# Antibody variants against a bacterial YCII-related domain-containing protein

The target, a YCII-related domain-containing protein: MMHAITLTYLRSEEEISAHLEAHKQWLMRGIKEGKILFAGPVDNHAGGFILMRGNDKPLIHAFLQEDPFIEHNIAEAVLLSFEPLLCAQGVPVAWADKAKFI

The starting antibody Fv, with heavy and light chains each numbered sequentially: VH: QVQLVQSGAEVKKPGASVKVSCKASGYTFTSYLINWVRQAPRQGLEWMGMINPKNGNARYAQKFKDRVTMTRDTSTSTVYMELSSLRSEDTAVYYCARRDWIITPGSYTEYWGQGTLVTVSS VL: DIVMTQTPLSLSVTPGQPASISCRSSESLLRANGINLLYWYLHKPGQPPQLLIYLASNRQSGVPDRFSGSGSGTDFTLKISRVEAEDVGVYYCMQSLRLPFTFGGGTKVEIK

All structures and binding outcomes here were predicted by computer, not measured.

Variant 1. Light Leu99Asn replaced a CDR-L3 leucine that rested against target Leu10 and Arg11. The predicted interaction was weaker than that of the starting design, which remained the template, the best design so far. No reliable bound structure emerged, but a polar amide was probably a poor substitute for leucine beside the hydrocarbon parts of those residues.

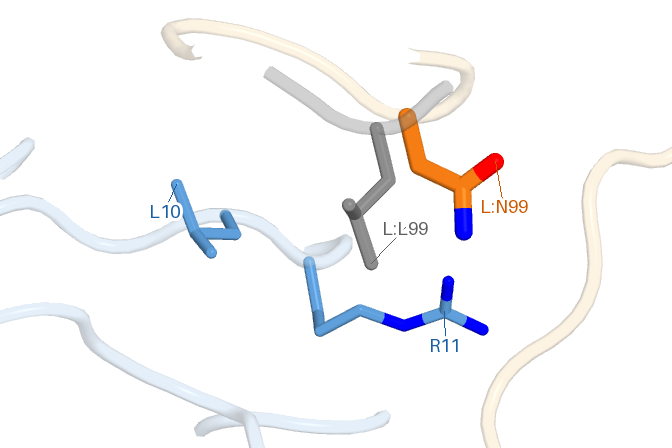
Light Leu99Asn overlaid on the template's pose near target Leu10 and Arg11, with the old side chain gray, the new one orange and target residues blue. Each close-up shows one of several predicted models, with close polar atoms joined by dashes; only those that persist from model to model count as bonds in the text.

Variant 2. Heavy Asp100Lys reversed the charge of a CDR-H3 residue that touched and hydrogen-bonded to target His61. The binder was predicted to attach less firmly, and the edit was dropped. Its placement was uncertain, though lysine, being longer and unable to accept a hydrogen bond when charged, may have suited the histidine less well.

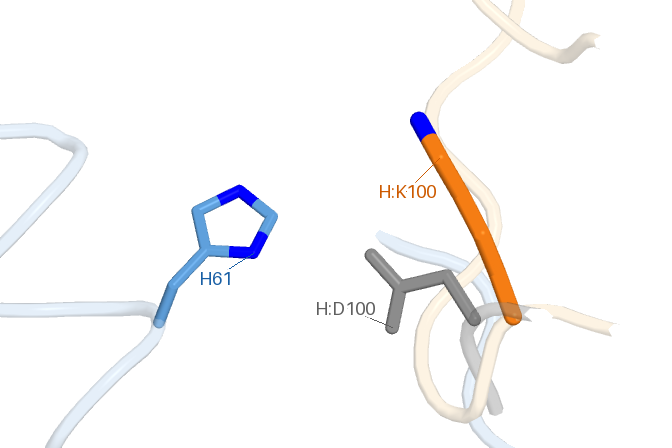
Heavy Asp100Lys beside target His61.

Variant 3. Heavy Trp101His + Thr104Asp altered CDR-H3. The tryptophan lay against target Gln65 and Ile70 and shared a backbone hydrogen bond with Ala77, while the threonine grazed target Leu79. The prediction was reduced binding, so the template stood. Without a dependable structure, lost nonpolar surface and added charge could not be separated as causes.

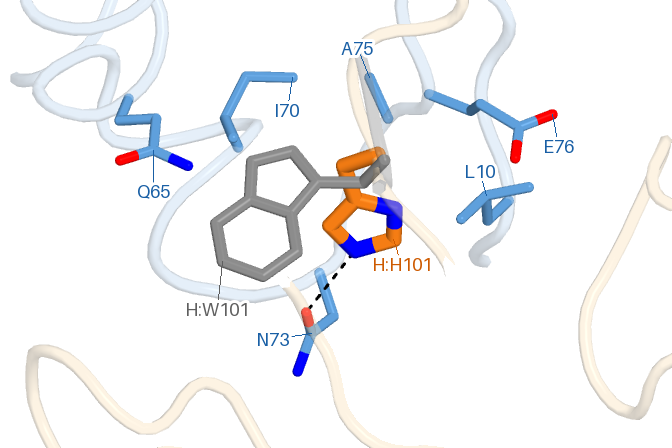
Heavy Trp101His among target residues including Gln65, Ile70 and Glu76.

Variant 4. Light Asn33Leu replaced a CDR-L1 asparagine that hydrogen-bonded to target Thr6. The modelled interaction was stronger, and this variant became the template. Leucine settled against target Thr6 and Phe49. Covering this largely nonpolar patch was probably worth more than a hydrogen bond that water could also supply.

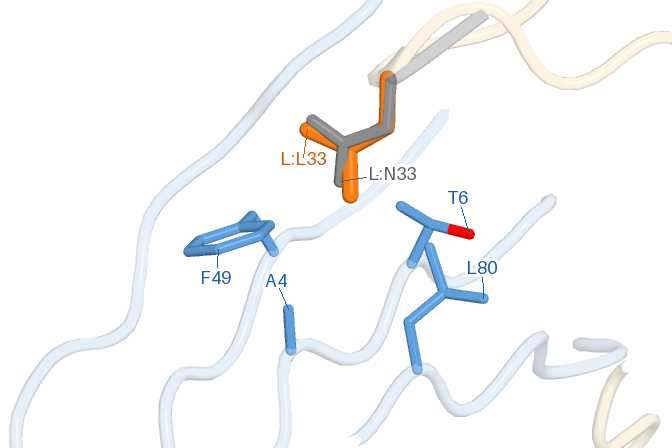
Light Asn33Leu with target Ala4, Thr6, Phe49 and Leu80.

Variant 5. Heavy Trp101Tyr + light Arg31Leu changed the tryptophan that met target Ile70 and Ala77, and a CDR-L1 arginine lying against target Asp43. The binder was expected to hold less firmly, and neither edit was kept. Tyrosine preserved the tryptophan's contacts, but leucine only brushed target Thr6 and Thr8. Heavy Ile102 also lost target Gln65 and Ile70, and heavy Ile103 lost target Glu76. Either a loosened CDR-H3 or the missing positive charge near Asp43 could have been responsible.

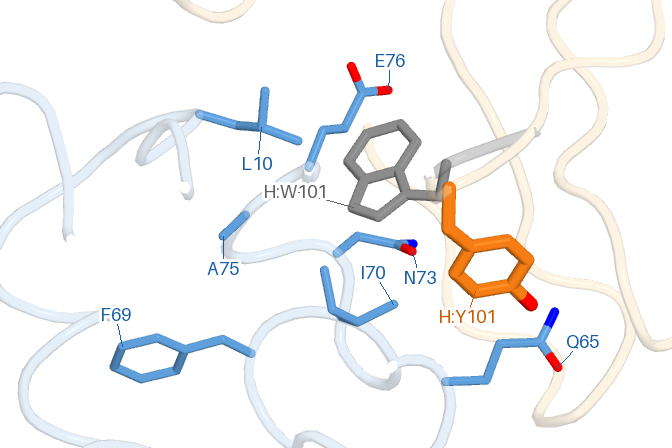
Heavy Trp101Tyr among target residues including Gln65, Ile70 and Glu76.

Variant 6. Light Leu33Ile moved the branch point of the side chain covering target Thr6 and Phe49. Predicted binding was about the same, and leucine stayed. Isoleucine kept those partners and reached target Leu80, while light Ile35 lost target Thr6, so gain and loss may have cancelled.

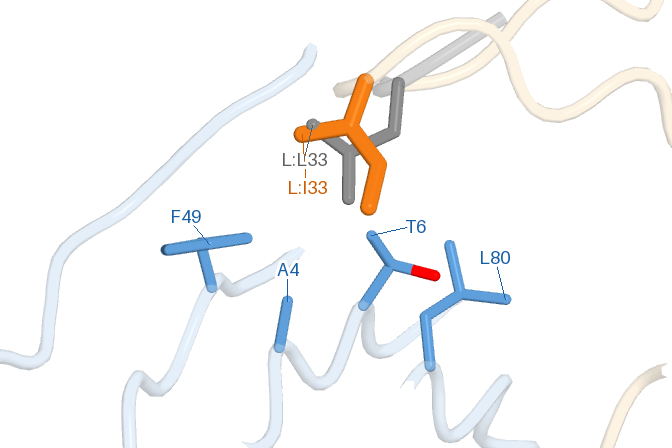
Light Leu33Ile with target Ala4, Thr6, Phe49 and Leu80.

Variant 7. Heavy Asn55Arg + light Leu55Lys replaced a CDR-H2 asparagine hydrogen-bonded to the backbone of target Glu71 and a CDR-L2 leucine touching target Val78. The computed interaction was far weaker than the template's, and both edits were discarded. The complex could not be modelled with confidence. A charge beside nonpolar Val78 and the loss of a short hydrogen-bonding side chain were both plausible costs.

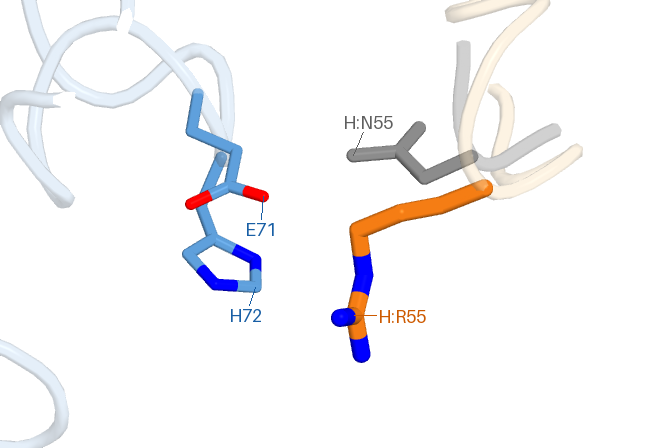
Heavy Asn55Arg overlaid on the template's pose near target Glu71 and His72.

Variant 8. Heavy Ser31Gly + light Leu33Asn changed a CDR-H1 serine whose backbone bonded to target Gln65, and the leucine on target Thr6 and Phe49. The binder was predicted to attach less firmly, leaving the template unchanged. Glycine kept the backbone bond, asparagine traded nonpolar contact for its earlier hydrogen bond to Thr6, and heavy Ile102 lost target Ala77. Since it undid variant 4, the light edit was the likelier cause.

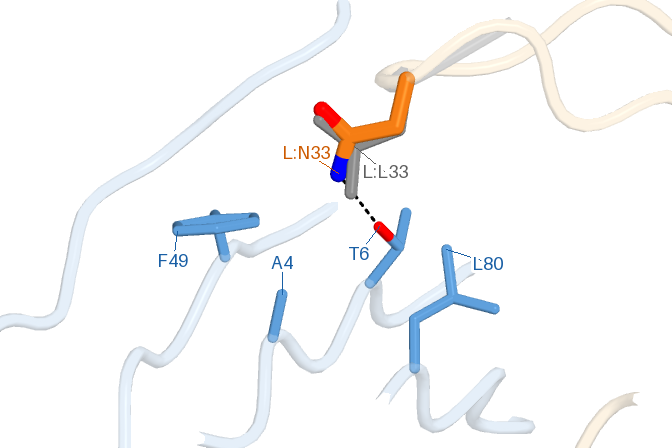
Light Leu33Asn with target Ala4, Thr6, Phe49 and Leu80.

Variant 9. Heavy Asn57Val + light Ala32Leu replaced a CDR-H2 asparagine that skimmed target Glu71, His72 and Asn73, and a CDR-L1 alanine that touched target Val42 and bonded through its backbone to Asp43. The prediction was enhanced binding, and both edits entered the template. Valine rested on target His72, while leucine covered target Thr6 and took over Phe49 from light Leu33. Heavy Arg59 gained target Asn73 and light Leu99 gained a backbone bond to target Leu10, although heavy Ile102 lost target Ile70 and Ala77. Added nonpolar contact probably helped, but neither edit could be credited alone.

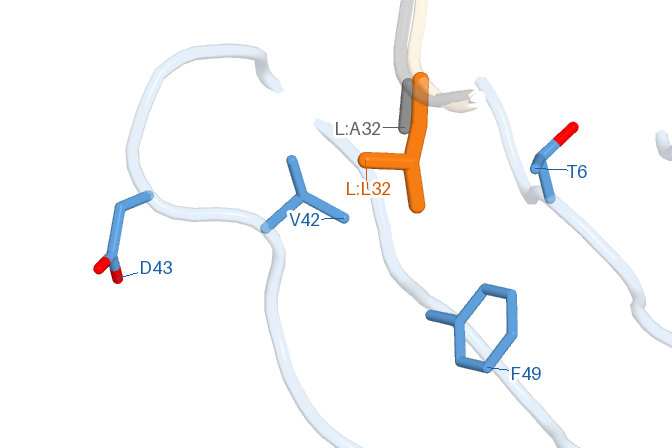
Light Ala32Leu with target Thr6, Val42, Asp43 and Phe49.

Variant 10. Heavy Thr104Asp, now by itself, replaced the threonine at the edge of target Leu79. The predicted interaction roughly matched the template's, and threonine stayed. Aspartate formed a salt bridge with target Lys57, hydrogen-bonded to His61 and lay against His61 and Leu79. Contact with target Val78 passed from heavy Pro105 to heavy Ile103. The cost of stripping water from a charge may have offset the new bonds. The result also pointed to heavy Trp101His as the liability in variant 3, albeit on a different template.

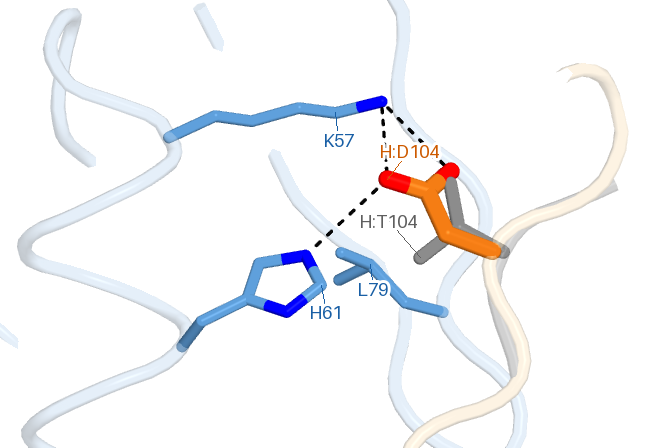
Heavy Thr104Asp with target Lys57, His61 and Leu79.

Variant 11. Heavy Pro105Tyr + light Ser96Gln changed a CDR-H3 proline seated on target Val78 and Leu80, and a CDR-L3 serine hydrogen-bonded to target Glu76. The binder was expected to attach far less firmly, and the pair was dropped. Tyrosine kept the proline's partners and added a backbone bond to target Leu79, but glutamine scarcely reached target Leu10 and Glu76. Neighbouring CDR-H3 residues gained contacts, while heavy Val57, heavy Arg59 and light Leu33 lost some. The larger side chains may have shifted the overall fit, with neither singled out.

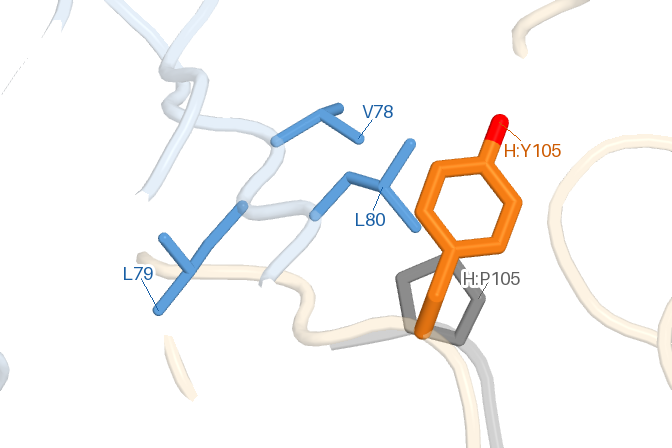
Heavy Pro105Tyr with target Val78, Leu79 and Leu80.

Variant 12. Light Leu33Val shortened the leucine that now spanned target Thr6 and Leu80. The prediction was reduced binding, so leucine remained. Valine reached only Leu80, and light Ile35 also lost Thr6. Given that isoleucine had been tolerated, this position appeared to need length as well as nonpolar character.

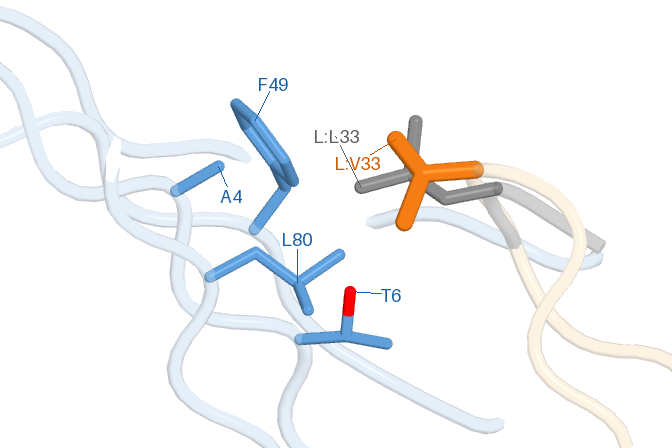
Light Leu33Val with target Ala4, Thr6, Phe49 and Leu80.

Variant 13. Heavy Val57Asn + light Leu32Trp replaced the valine on target His72 and the leucine on target Thr6 and Phe49. The modelled interaction was weaker, and the template stood. Asparagine hydrogen-bonded to His72, and tryptophan spread over target Thr6, Val42, Gly48 and Phe49. CDR-H3 gained contacts, but light Leu99 lost its backbone bond to target Leu10. The bulky ring may have displaced the light chain, or the valine's nonpolar contact may have been missed.

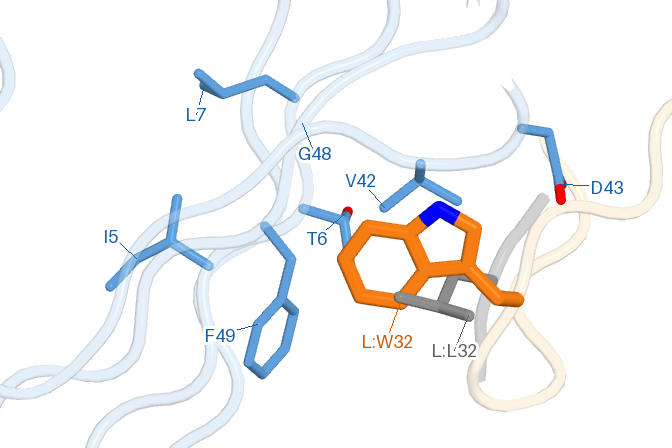
Light Leu32Trp among target residues including Thr6, Val42, Gly48 and Phe49.

Variant 14. Light Leu97Met altered a CDR-L3 residue in only glancing contact with target Thr8, Tyr9 and Leu10. The binder was predicted to attach about as firmly, and the edit was not kept. Methionine stayed equally peripheral, which probably explained the lack of effect.

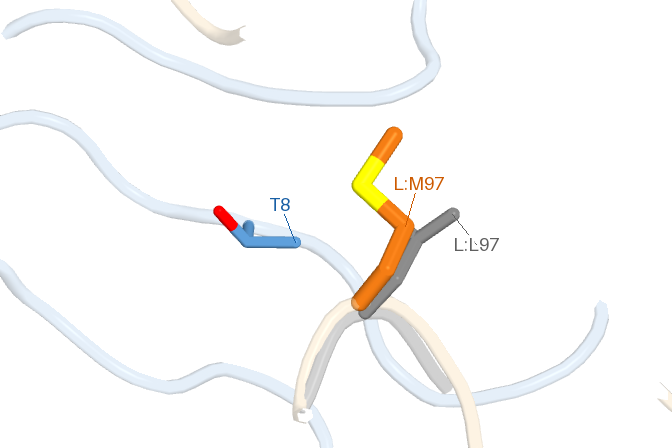
Light Leu97Met near target Thr8.

Variant 15. Heavy Val57Phe enlarged the side chain resting on target His72. Predicted binding was essentially unchanged, and valine stayed. Phenylalanine met the same histidine and found no further partner, suggesting that a small nonpolar group already supplied what this spot could use.

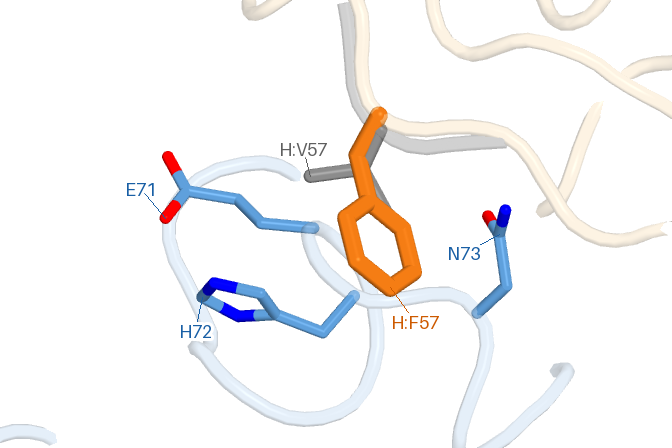
Heavy Val57Phe with target Glu71, His72 and Asn73.

Variant 16. Heavy Trp101Pro replaced the tryptophan that, in this template, leaned on target Ile70, hydrogen-bonded to its backbone and paired backbone to backbone with target Ala77. The computed interaction was far stronger, and this variant became the template. Proline gave up the bond to Ile70, kept the one to Ala77 and nestled against target Ile70 and Glu76. Heavy Arg99 gained close contact with Glu76, and heavy Ile102 regained Ala77. Proline restricts backbone rotation and may have held the loop in a shape suited to the target strand, as histidine and tyrosine could not.

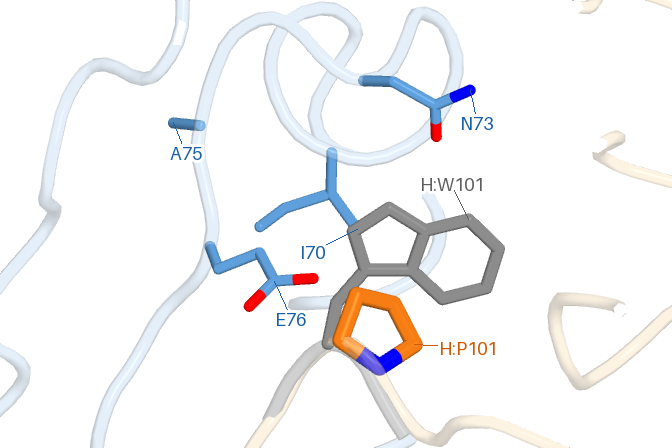
Heavy Trp101Pro with target Ile70, Asn73, Ala75 and Glu76.

Variant 17. Heavy Val57Lys + Arg59Thr altered CDR-H2, where the valine touched target His72. The arginine formed a salt bridge with target Glu15, bonded to the His72 backbone and lay against Asn73, but also sat near the like charge of target Arg11. The binder was expected to attach with about equal firmness, and neither edit was adopted. Lysine still touched His72, while threonine met Arg11 and hydrogen-bonded to Asn73. Relief of repulsion may have balanced the lost salt bridge.

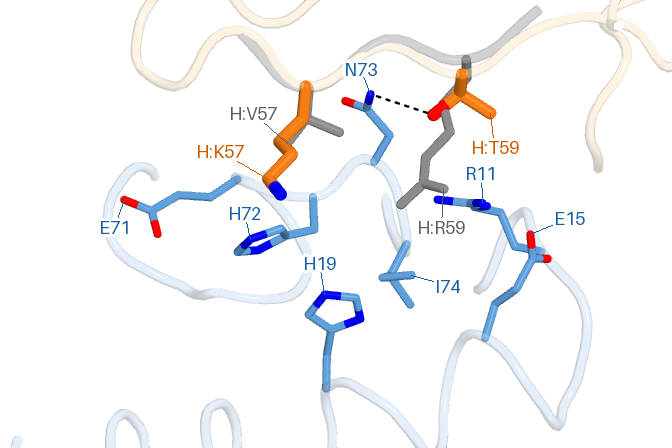
Heavy Val57Lys + Arg59Thr among target residues including Arg11, Glu15, His72 and Asn73.

Variant 18. Light Arg98Lys exchanged a CDR-L3 residue that only brushed target Leu10. The prediction showed no clear change in binding, and arginine remained. Lysine kept the same charge and the same faint contact, so the target probably encountered little difference.

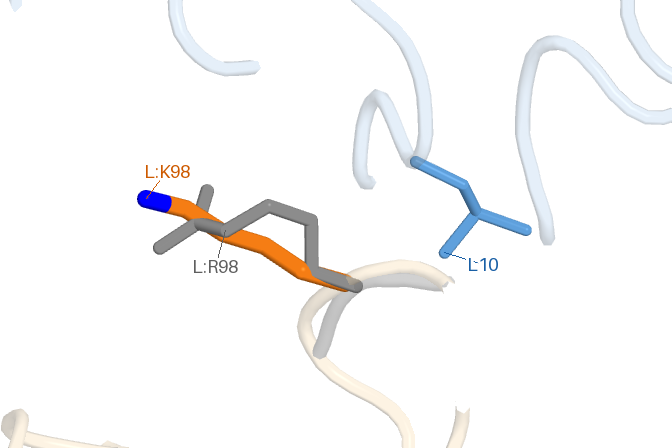
Light Arg98Lys near target Leu10.

The best design was variant 16, carrying heavy Asn57Val + Trp101Pro and light Ala32Leu + Asn33Leu. Its interface was modelled with confidence, and its predicted binding was far stronger than that of the start.

Its sequence: VH: QVQLVQSGAEVKKPGASVKVSCKASGYTFTSYLINWVRQAPRQGLEWMGMINPKNGVARYAQKFKDRVTMTRDTSTSTVYMELSSLRSEDTAVYYCARRDPIITPGSYTEYWGQGTLVTVSS VL: DIVMTQTPLSLSVTPGQPASISCRSSESLLRLLGINLLYWYLHKPGQPPQLLIYLASNRQSGVPDRFSGSGSGTDFTLKISRVEAEDVGVYYCMQSLRLPFTFGGGTKVEIK

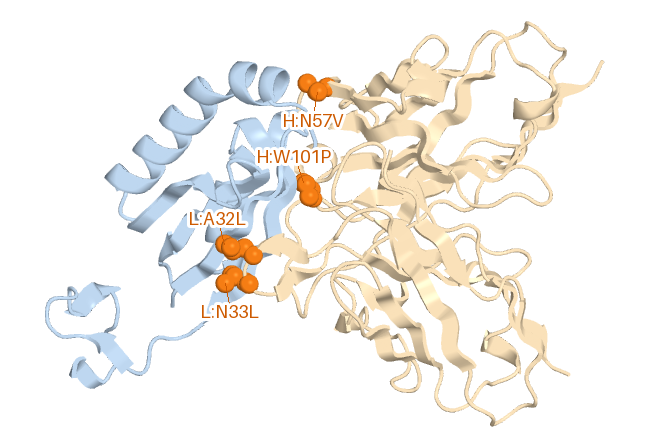
The final complex, with the target pale blue, the binder pale orange and side chains that differ from the start as orange spheres.

Against this target, the predictions favored a CDR-H3 that paired with a strand, through backbone bonds from heavy Pro101 and Ile103 to target Ala77 and from heavy Ile103 to target Leu79. Proline was preferred at heavy 101, with nonpolar heavy Ile102 and Pro105 covering the adjoining surface. They also favored medium-sized aliphatic side chains over target Thr6, Val42, Phe49 and Leu80: leucine or isoleucine at light 33 and, on evidence from paired edits only, leucine at light 32. Light Leu99 and Leu55 supplied similar cover for target Leu10 and Val78, respectively.

Around these, the favored design kept matched polar partners: heavy Asp100 with target His61, heavy Arg99 with target Glu76, heavy Asn52, Lys54 and Asn55 with target Glu71, and light Arg31 with target Asp43. Heavy 57, 59 and 104 and light 97 and 98 tolerated the alternatives described, apart from the unresolved pairs in variants 3 and 13.

The predictions argued against asparagine at light 33 or 99, valine at light 33 and lysine at heavy 100. The largest predicted losses came from paired edits, either positive charges at heavy 55 and light 55 or added bulk at heavy 105 and light 96. Extra contacts alone did not reliably improve predicted binding, which seemed to depend more on side chains that fitted without disturbing their neighbours.